Shaping a nanobody against a thioredoxin fold domain

A tryptophan sits on a loop just ahead of a Cys-Pro-Pro-Cys motif, marking the site on our target, a thioredoxin fold domain-containing protein from a Myxococcales bacterium.

Target sequence: MSELTLDDRGVRVPCPGCGAKNRIAWARLHESPRCAKCHAAIASPDAPVAVPSVEVFDAMVAGASVPVLVDFWATWCPPCRAVAPELEKVARARAGRARGAQDHKKTNPPLSARYGIRSIPTLAVWVGGKEANRVAGAMPAAEIEKLIEGARG

Starting nanobody: QVQLQESGGGLVQPGGSLRLSCAASGSTLNGYVTGWYRQDPGKGRELVALILFFGSTDYAGSVKGRFTISRDNAKNTVYLEMSSLKPEDTAVYYCNAQLYYMDGKIPNFWGQGTQVTVSS

Predicted complex (target, then binder):
Amino acid sequence: MSELTLDDRGVRVPCPGCGAKNRIAWARLHESPRCAKCHAAIASPDAPVAVPSVEVFDAMVAGASVPVLVDFWATWCPPCRAVAPELEKVARARAGRARGAQDHKKTNPPLSARYGIRSIPTLAVWVGGKEANRVAGAMPAAEIEKLIEGARG
Amino acid sequence: QVQLQESGGGLVQPGGSLRLSCAASGSTLNGYVTGWYRQDPGKGRELVALILFFGSTDYAGSVKGRFTISRDNAKNTVYLEMSSLKPEDTAVYYCNAQLYYMDGKIPNFWGQGTQVTVSS
């Protein structure tokens, strides 16, 4: 279970020291914030987070100050399940430098249709509010890193 | 849609070697299950070799130890290195790629095939 959640304004992160919930705004994802309550440093989020709604997805990709890597997937899809730990590796390696998100088929059916996603898993990267790169199929973390790197041209 | 084109077939003597290539376009192969199948006239296609998720390989028993499948992601190409060829290896060889669809289907994409003939 992820400790991170998303809302329309950013990533919600519990402070490891005092438990207070803090929000890192989409525009400030590249920063290292401090807890509003206890002033401890809050590490940049280092895990993929489920996309809870189309509205949050739109806000995230439009506002994020770092690349957003989105995994379009379904629970019945074996290669989709195989790619999940690779996404966790990438999220740890790129904490503060990229935002990982997973869009489950059942949660947000309109997103796959909107973006013409037919094959799963499909990994896609948004940079500066625009979809910059897309690849179908499961791949190891090293190849996912190349997908993110290639999105900036 | 991935599109596959085989090459490298031909006539070879028993004990000889060939390298088949399968160039892909329209999509990258590096996340697909990819493989080689072969077919005699009037029969179904039979599995020869697969590259599974993340690169592990599987082979039909009749070719194990003699054939090697590989993928070059930079060239978006799957290869079949065939050695110690026997007359029973004579067939049309087809490249295959498989992916999962959102609607639950698992389509297979095929090339047009390349003939391998091992003469007696």

Every structure and binding outcome here is computed, and none is measured. Residues are numbered sequentially along each chain, without an antibody numbering scheme. Each mutant carries one or more binder swaps and is compared with the running best, initially the starting nanobody.

1. Problem: How would Y100H change the modelled interaction with the target? Solution: It is predicted to weaken it greatly. The binder's Tyr100, in CDR3, rests against target Cys77, Pro78 and Pro79, and its backbone hydrogen-bonds to that of Ile120. With histidine, no reliable bound arrangement emerges. The smaller, more polar ring probably covers this nonpolar patch less well. The starting design stays.

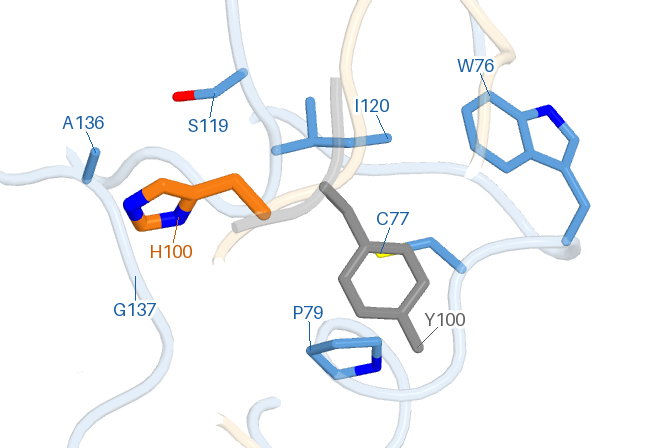
Y100H near target Trp76, Cys77, Pro79 and Ile120, with the old side chain gray, the new one orange and target residues blue. These views use one predicted model apiece and draw its polar contacts as dashes; some don't hold up in repeat predictions, and the text doesn't count them.

2. Problem: Could F53W, F54L and Y100T cost the binder some of its predicted grip? Solution: Yes, the modelled grip loosens sharply. In the binder's CDR2, Phe53 lies on target Pro79, while Phe54 spans Ala82, Glu86, Ala138, Met139 and Pro140. The mutant cannot be placed confidently. Losing the rings at 54 and 100 may explain this, but no swap can be blamed alone, and none is kept.

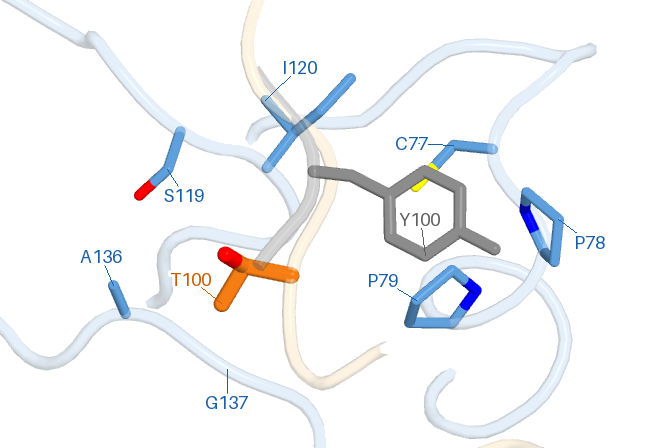
Y100T beside target Cys77, Pro78, Pro79 and Ile120.

3. Problem: Explain briefly how Y101N changes predicted binding. Solution: It erodes it severely. The binder's Tyr101, in CDR3, leans on target Arg118 and Ser119, whereas the asparagine mutant finds no dependable position. A short amide presumably cannot replace the broad face that a ring offers arginine. Tyr101 remains.

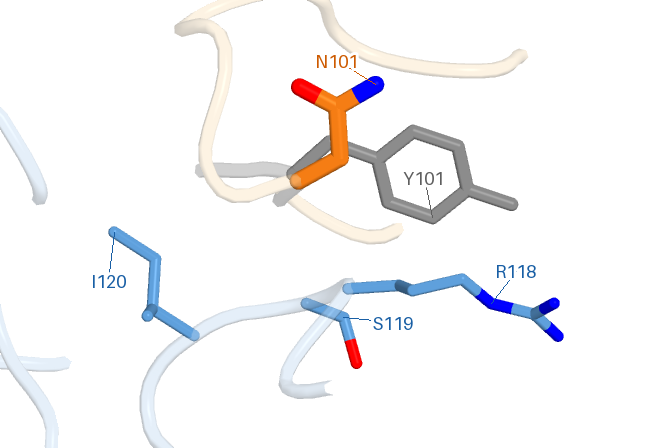
Y101N beside target Arg118, Ser119 and Ile120.

4. Problem: What would G31F, L99W and Y100R do to the interaction? Solution: They are expected to weaken it greatly. The binder's Gly31, in CDR1, only grazes target Gly137 and Ala138, and its Leu99, in CDR3, brushes Ser119, Ala136 and Gly137. The mutant's placement is uncertain. Added bulk may crowd the target's loops, and arginine brings a charge to the proline patch, but these effects cannot be separated. All are dropped.

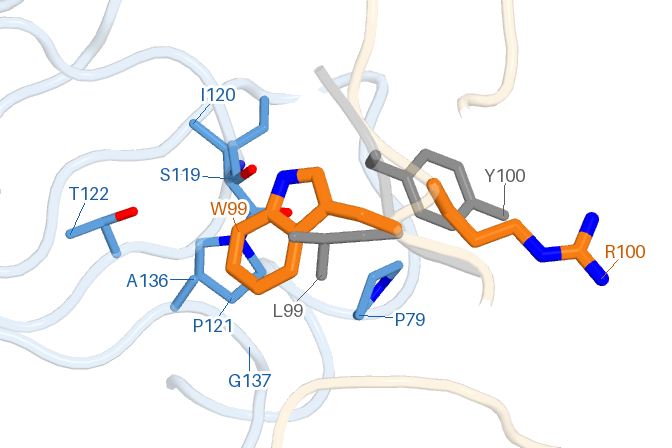
Y100R and L99W laid onto the earlier design's pose, near target Pro79, Ser119, Ile120, Ala136 and Gly137.

5. Problem: Could Y101G loosen the modelled grip? Solution: Yes, it is predicted to loosen plainly. Glycine removes the binder side chain that meets target Arg118 and Ser119, and no trustworthy complex results. As with asparagine, the missing ring is the likely cause, although the contacts do not explain why glycine does less harm. The starting design stays.

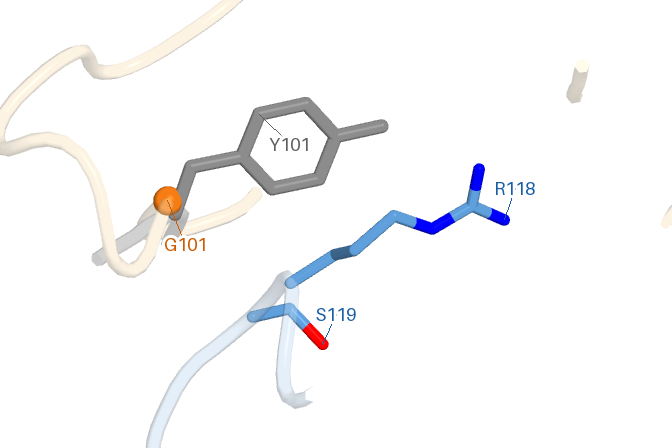
Y101G next to target Arg118 and Ser119.

6. Problem: Explain how T28W, N30G and F53W affect predicted binding. Solution: They plainly boost it. In the binder's CDR1, Thr28 only skims target Val135 and Ala136, but Trp28 settles against Val135, Met139 and Glu143. Gly30 gives up most of Asn30's faint contacts, still brushing Ala138. The binder's Trp53 extends from target Pro79 to Pro78, Ala82 and Ala138. The larger rings probably bury more nonpolar surface, though credit belongs to the set. F53W also appears in mutant 2, which suggests its companions cause the trouble there. This becomes the running best.

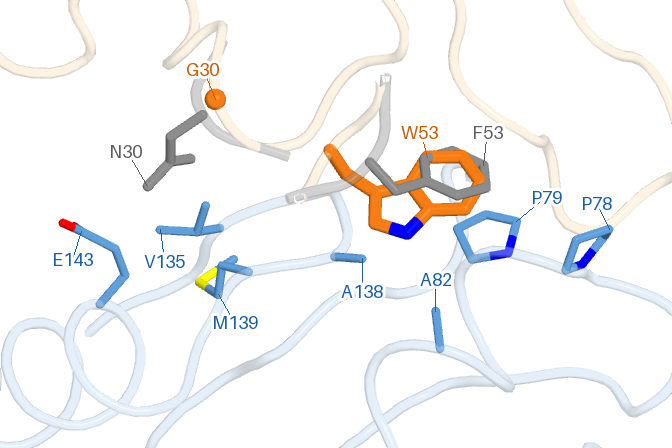
F53W and N30G among target Pro78, Pro79, Ala82, Val135, Ala138 and Met139.

7. Problem: How would M102T alter the interaction? Solution: It is predicted to weaken it plainly. The binder's Met102, in CDR3, contacts target Lys105 and Ile120, and its backbone hydrogen-bonds to Lys105 and the Arg118 backbone. Thr102 keeps the Arg118 backbone bond, adds another and touches both Arg118 and Lys105. However, it loses Ile120 and the bond to Lys105. Nonpolar reach seems worth more here than the new polar contact. Met102 stays.

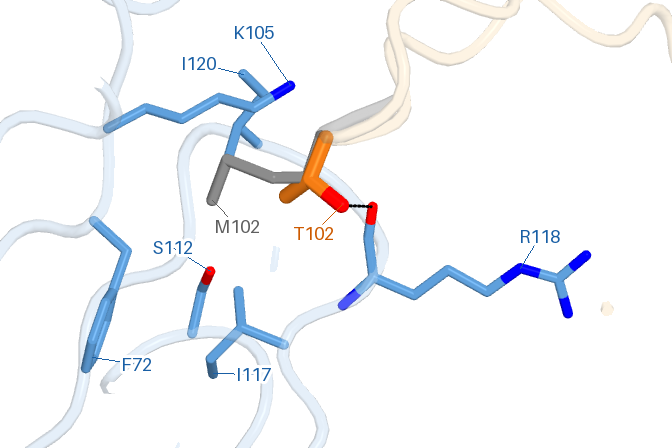
M102T among target Lys105, Ile117, Arg118 and Ile120.

8. Problem: Could G31F, W53F and G104Y cost the binder some grip? Solution: Yes, the predicted loss is large. The binder's Gly31 lies lightly against target Ala136, Gly137 and Ala138, and its Gly104, in CDR3, grazes Trp76. The mutant puts rings at both places and shrinks the one covering target Pro78 and Pro79. No convincing pose appears. Crowding, altered loop shape or reduced coverage could each contribute. The swaps are discarded.

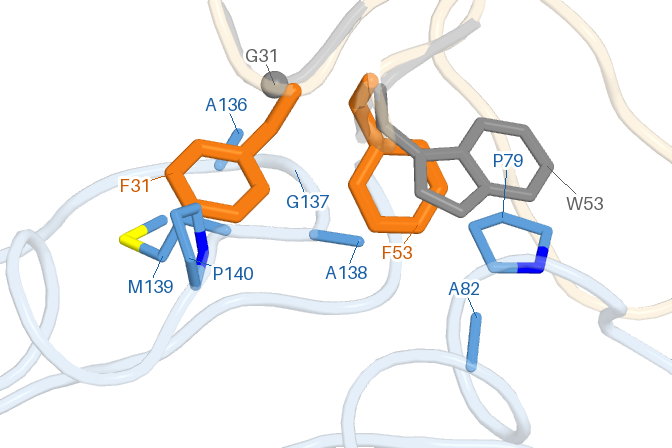
W53F and G31F laid onto the earlier design's pose, near target Pro79, Ala82, Gly137 and Ala138.

9. Problem: Explain what S27H, Y101F and M102W do to predicted binding. Solution: They plainly boost it. The binder's Ser27, in CDR1, has no lasting contact, whereas His27 rests on target Ser119 and hydrogen-bonds to it. Phe101 keeps target Arg118 but leaves Ser119. Trp102 retains methionine's contacts and adds target Ser112, Ile117 and Arg118, apparently filling that recess better. Elsewhere, binder Trp28 gains target Ala136, and binder Gly31 and Tyr32 form hydrogen bonds to the backbones of target Ala138 and Ile120, respectively. No swap is isolated, and all enter the new running best.

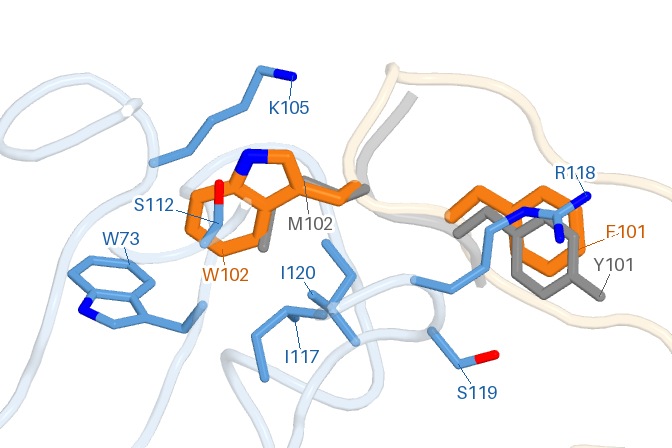
M102W and Y101F among target Lys105, Ser112, Ile117, Arg118 and Ile120.

10. Problem: How would H27S, W28Y and Y100I change the interaction? Solution: They are expected to weaken it greatly. The swaps remove the binder histidine bonded to target Ser119, shrink the ring on Val135 and Ala136, and replace the tyrosine that now covers Trp76 through Pro79. The mutant has no reliable placement. Branched isoleucine may be a poor substitute for a flat ring, but the other swaps could matter too. The running best stands.

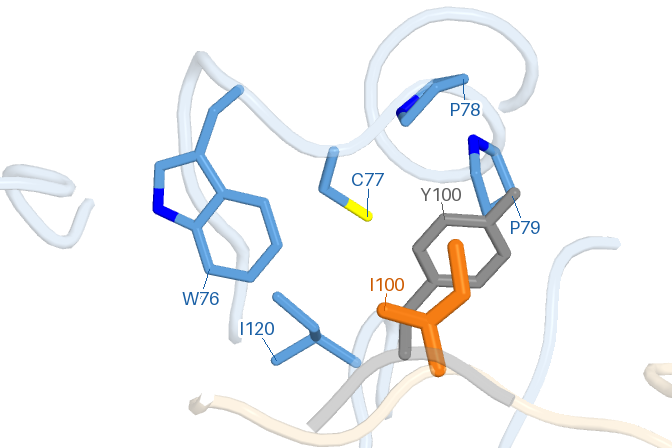
Y100I beside target Trp76, Cys77, Pro78 and Pro79.

11. Problem: Could W28M loosen the modelled grip? Solution: Yes, it is predicted to loosen plainly. The binder's Trp28 lies on target Val135 and Ala136, while Met28 holds no consistent contact. Binder His27 also stops packing against target Ser119, and the bonds from binder Gly31 and Tyr32 to target Ala138 and Ile120 disappear. The broad, rigid ring seems to steady all of CDR1. Trp28 is retained.

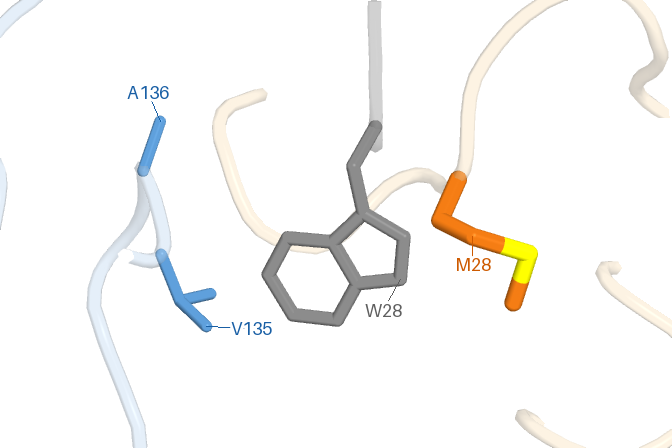
W28M next to target Val135 and Ala136.

12. Problem: Explain how F101Y changes predicted binding. Solution: It plainly boosts it. Either binder ring rests on target Arg118, and the only other change is that binder Trp28 loses target Ala136, so the contacts do not explain the gain. The hydroxyl may simply suit these polar surroundings. The result suggests that mutant 9 improves despite Y101F. With Tyr101 restored, this becomes the running best.

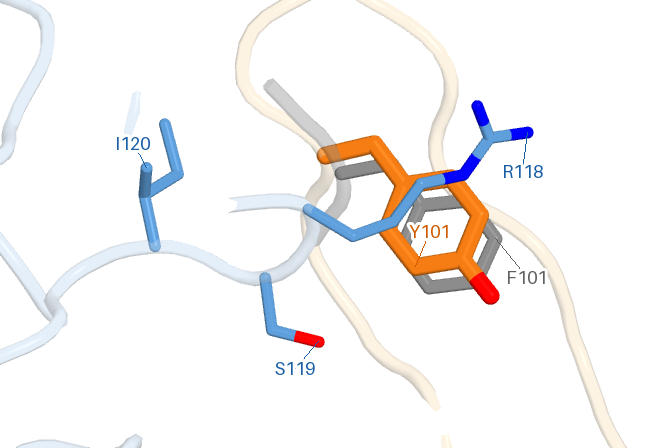
F101Y beside target Arg118, Ser119 and Ile120.

13. Problem: What would G31L, Y32E and I106N do to the interaction? Solution: They are predicted to weaken it greatly. The binder's Leu31 loses glycine's backbone bond to target Ala138. Its Tyr32 contacts target Pro79, Ile120, Ala136 and Gly137, bonding to the Ile120 and Gly137 backbones. Glu32 touches only Pro79 and Gly137 and bonds to the Ala138 backbone instead. In CDR3, Ile106 sits against target Trp76, which Asn106 merely brushes. Binder His27 also loses target Ser119, and binder Tyr100 loses Trp76. Polar side chains probably suit these nonpolar surfaces poorly, though the blame cannot be divided. Nothing is kept.

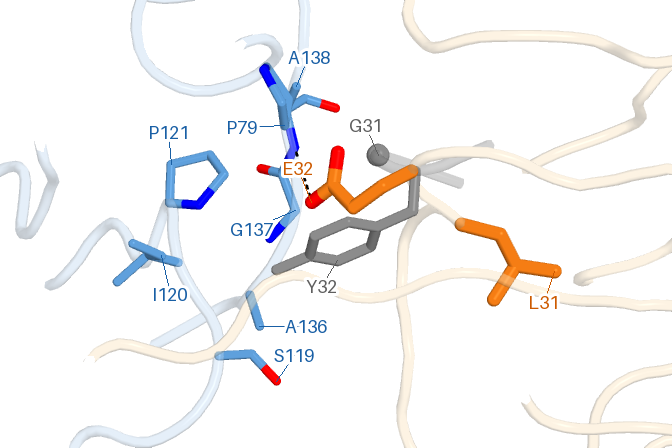
Y32E and G31L among target Pro79, Ile120, Ala136, Gly137 and Ala138.

14. Problem: Could F54Y, D103W and G104I cost the binder some grip? Solution: Yes, the modelled grip loosens sharply. The binder's Phe54 fits among target Ala82, Glu86 and Ala138 through Pro140. In CDR3, Asp103 has no stable contact and Gly104 skims target Trp76. The mutant cannot be positioned with confidence. The hydroxyl may not fit at 54, or the bulkier pair may distort CDR3. The running best is unchanged.

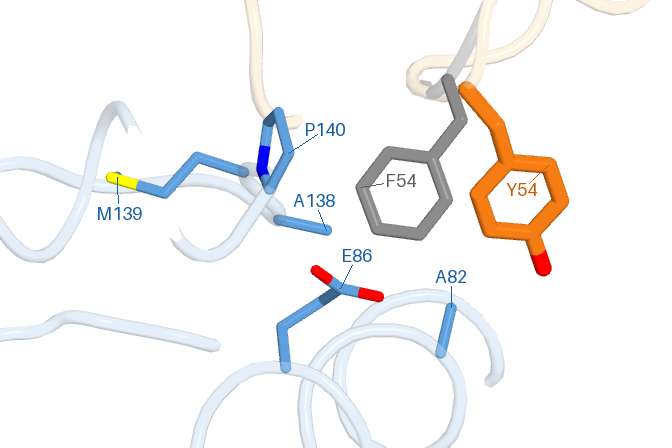
F54Y laid onto the earlier design's pose, near target Ala82, Glu86, Met139 and Pro140.

15. Problem: Explain how L99V, Y100A and G104L affect predicted binding. Solution: They erode it severely. The binder's Leu99 and Gly104 only graze target Ser119 and Trp76, respectively, while its Tyr100 covers Trp76 through Pro79. No dependable complex emerges. Trimming that ring to a methyl group is the likeliest cause, given mutant 1, although it is not isolated here. The swaps are dropped.

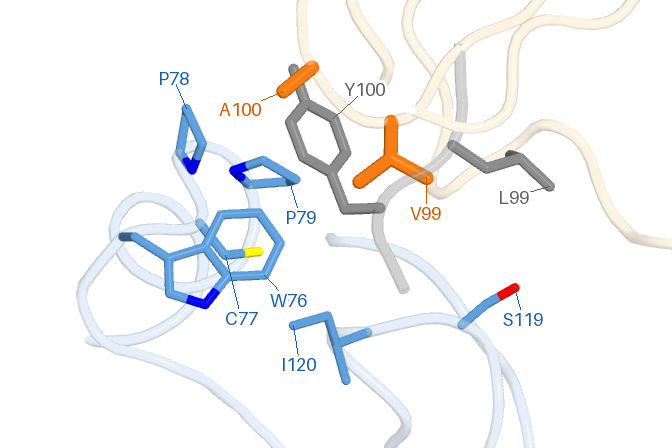
Y100A and L99V laid onto the earlier design's pose, near target Trp76, Cys77, Pro79 and Ser119.

The overall best is mutant 12, which carries S27H, T28W, N30G, F53W and M102W. It is predicted to bind far better than the starting nanobody, and its modelled interface is moderately confident.

Final sequence: QVQLQESGGGLVQPGGSLRLSCAASGHWLGGYVTGWYRQDPGKGRELVALILWFGSTDYAGSVKGRFTISRDNAKNTVYLEMSSLKPEDTAVYYCNAQLYYWDGKIPNFWGQGTQVTVSS

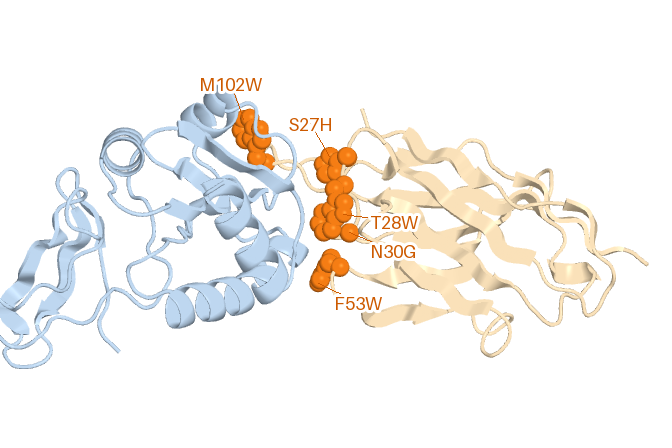
The whole final complex, with the target pale blue, the binder pale orange and side chains that differ from the start as orange spheres.

For this target, the predictions favor broad aromatic side chains, backed by hydrogen bonds to exposed loop backbone. The firmest evidence comes from single swaps. Binder position 100 prefers tyrosine to histidine over target Trp76 through Pro79. Position 101 needs a ring against target Arg118, preferably tyrosine. Position 28 prefers tryptophan to methionine on target Val135. Position 102 favors a long nonpolar side chain reaching target Ile120, with tryptophan in the best design.

Support for the other binder positions comes from contacts and combined swaps. Trp53 and Phe54 cover the target surface around Pro79, Ala82 and Ala138. Tyr32 and Gly31 bond to target backbone at Ile120, Gly137 and Ala138, while His27 meets target Ser119 and Ile106 meets target Trp76.

The predictions argue against shrinking the binder's rings or trading nonpolar coverage for short polar side chains. They also caution against replacing binder Gly31 or Gly104 with something bulky: every such mutant fares much worse, though always with other swaps present.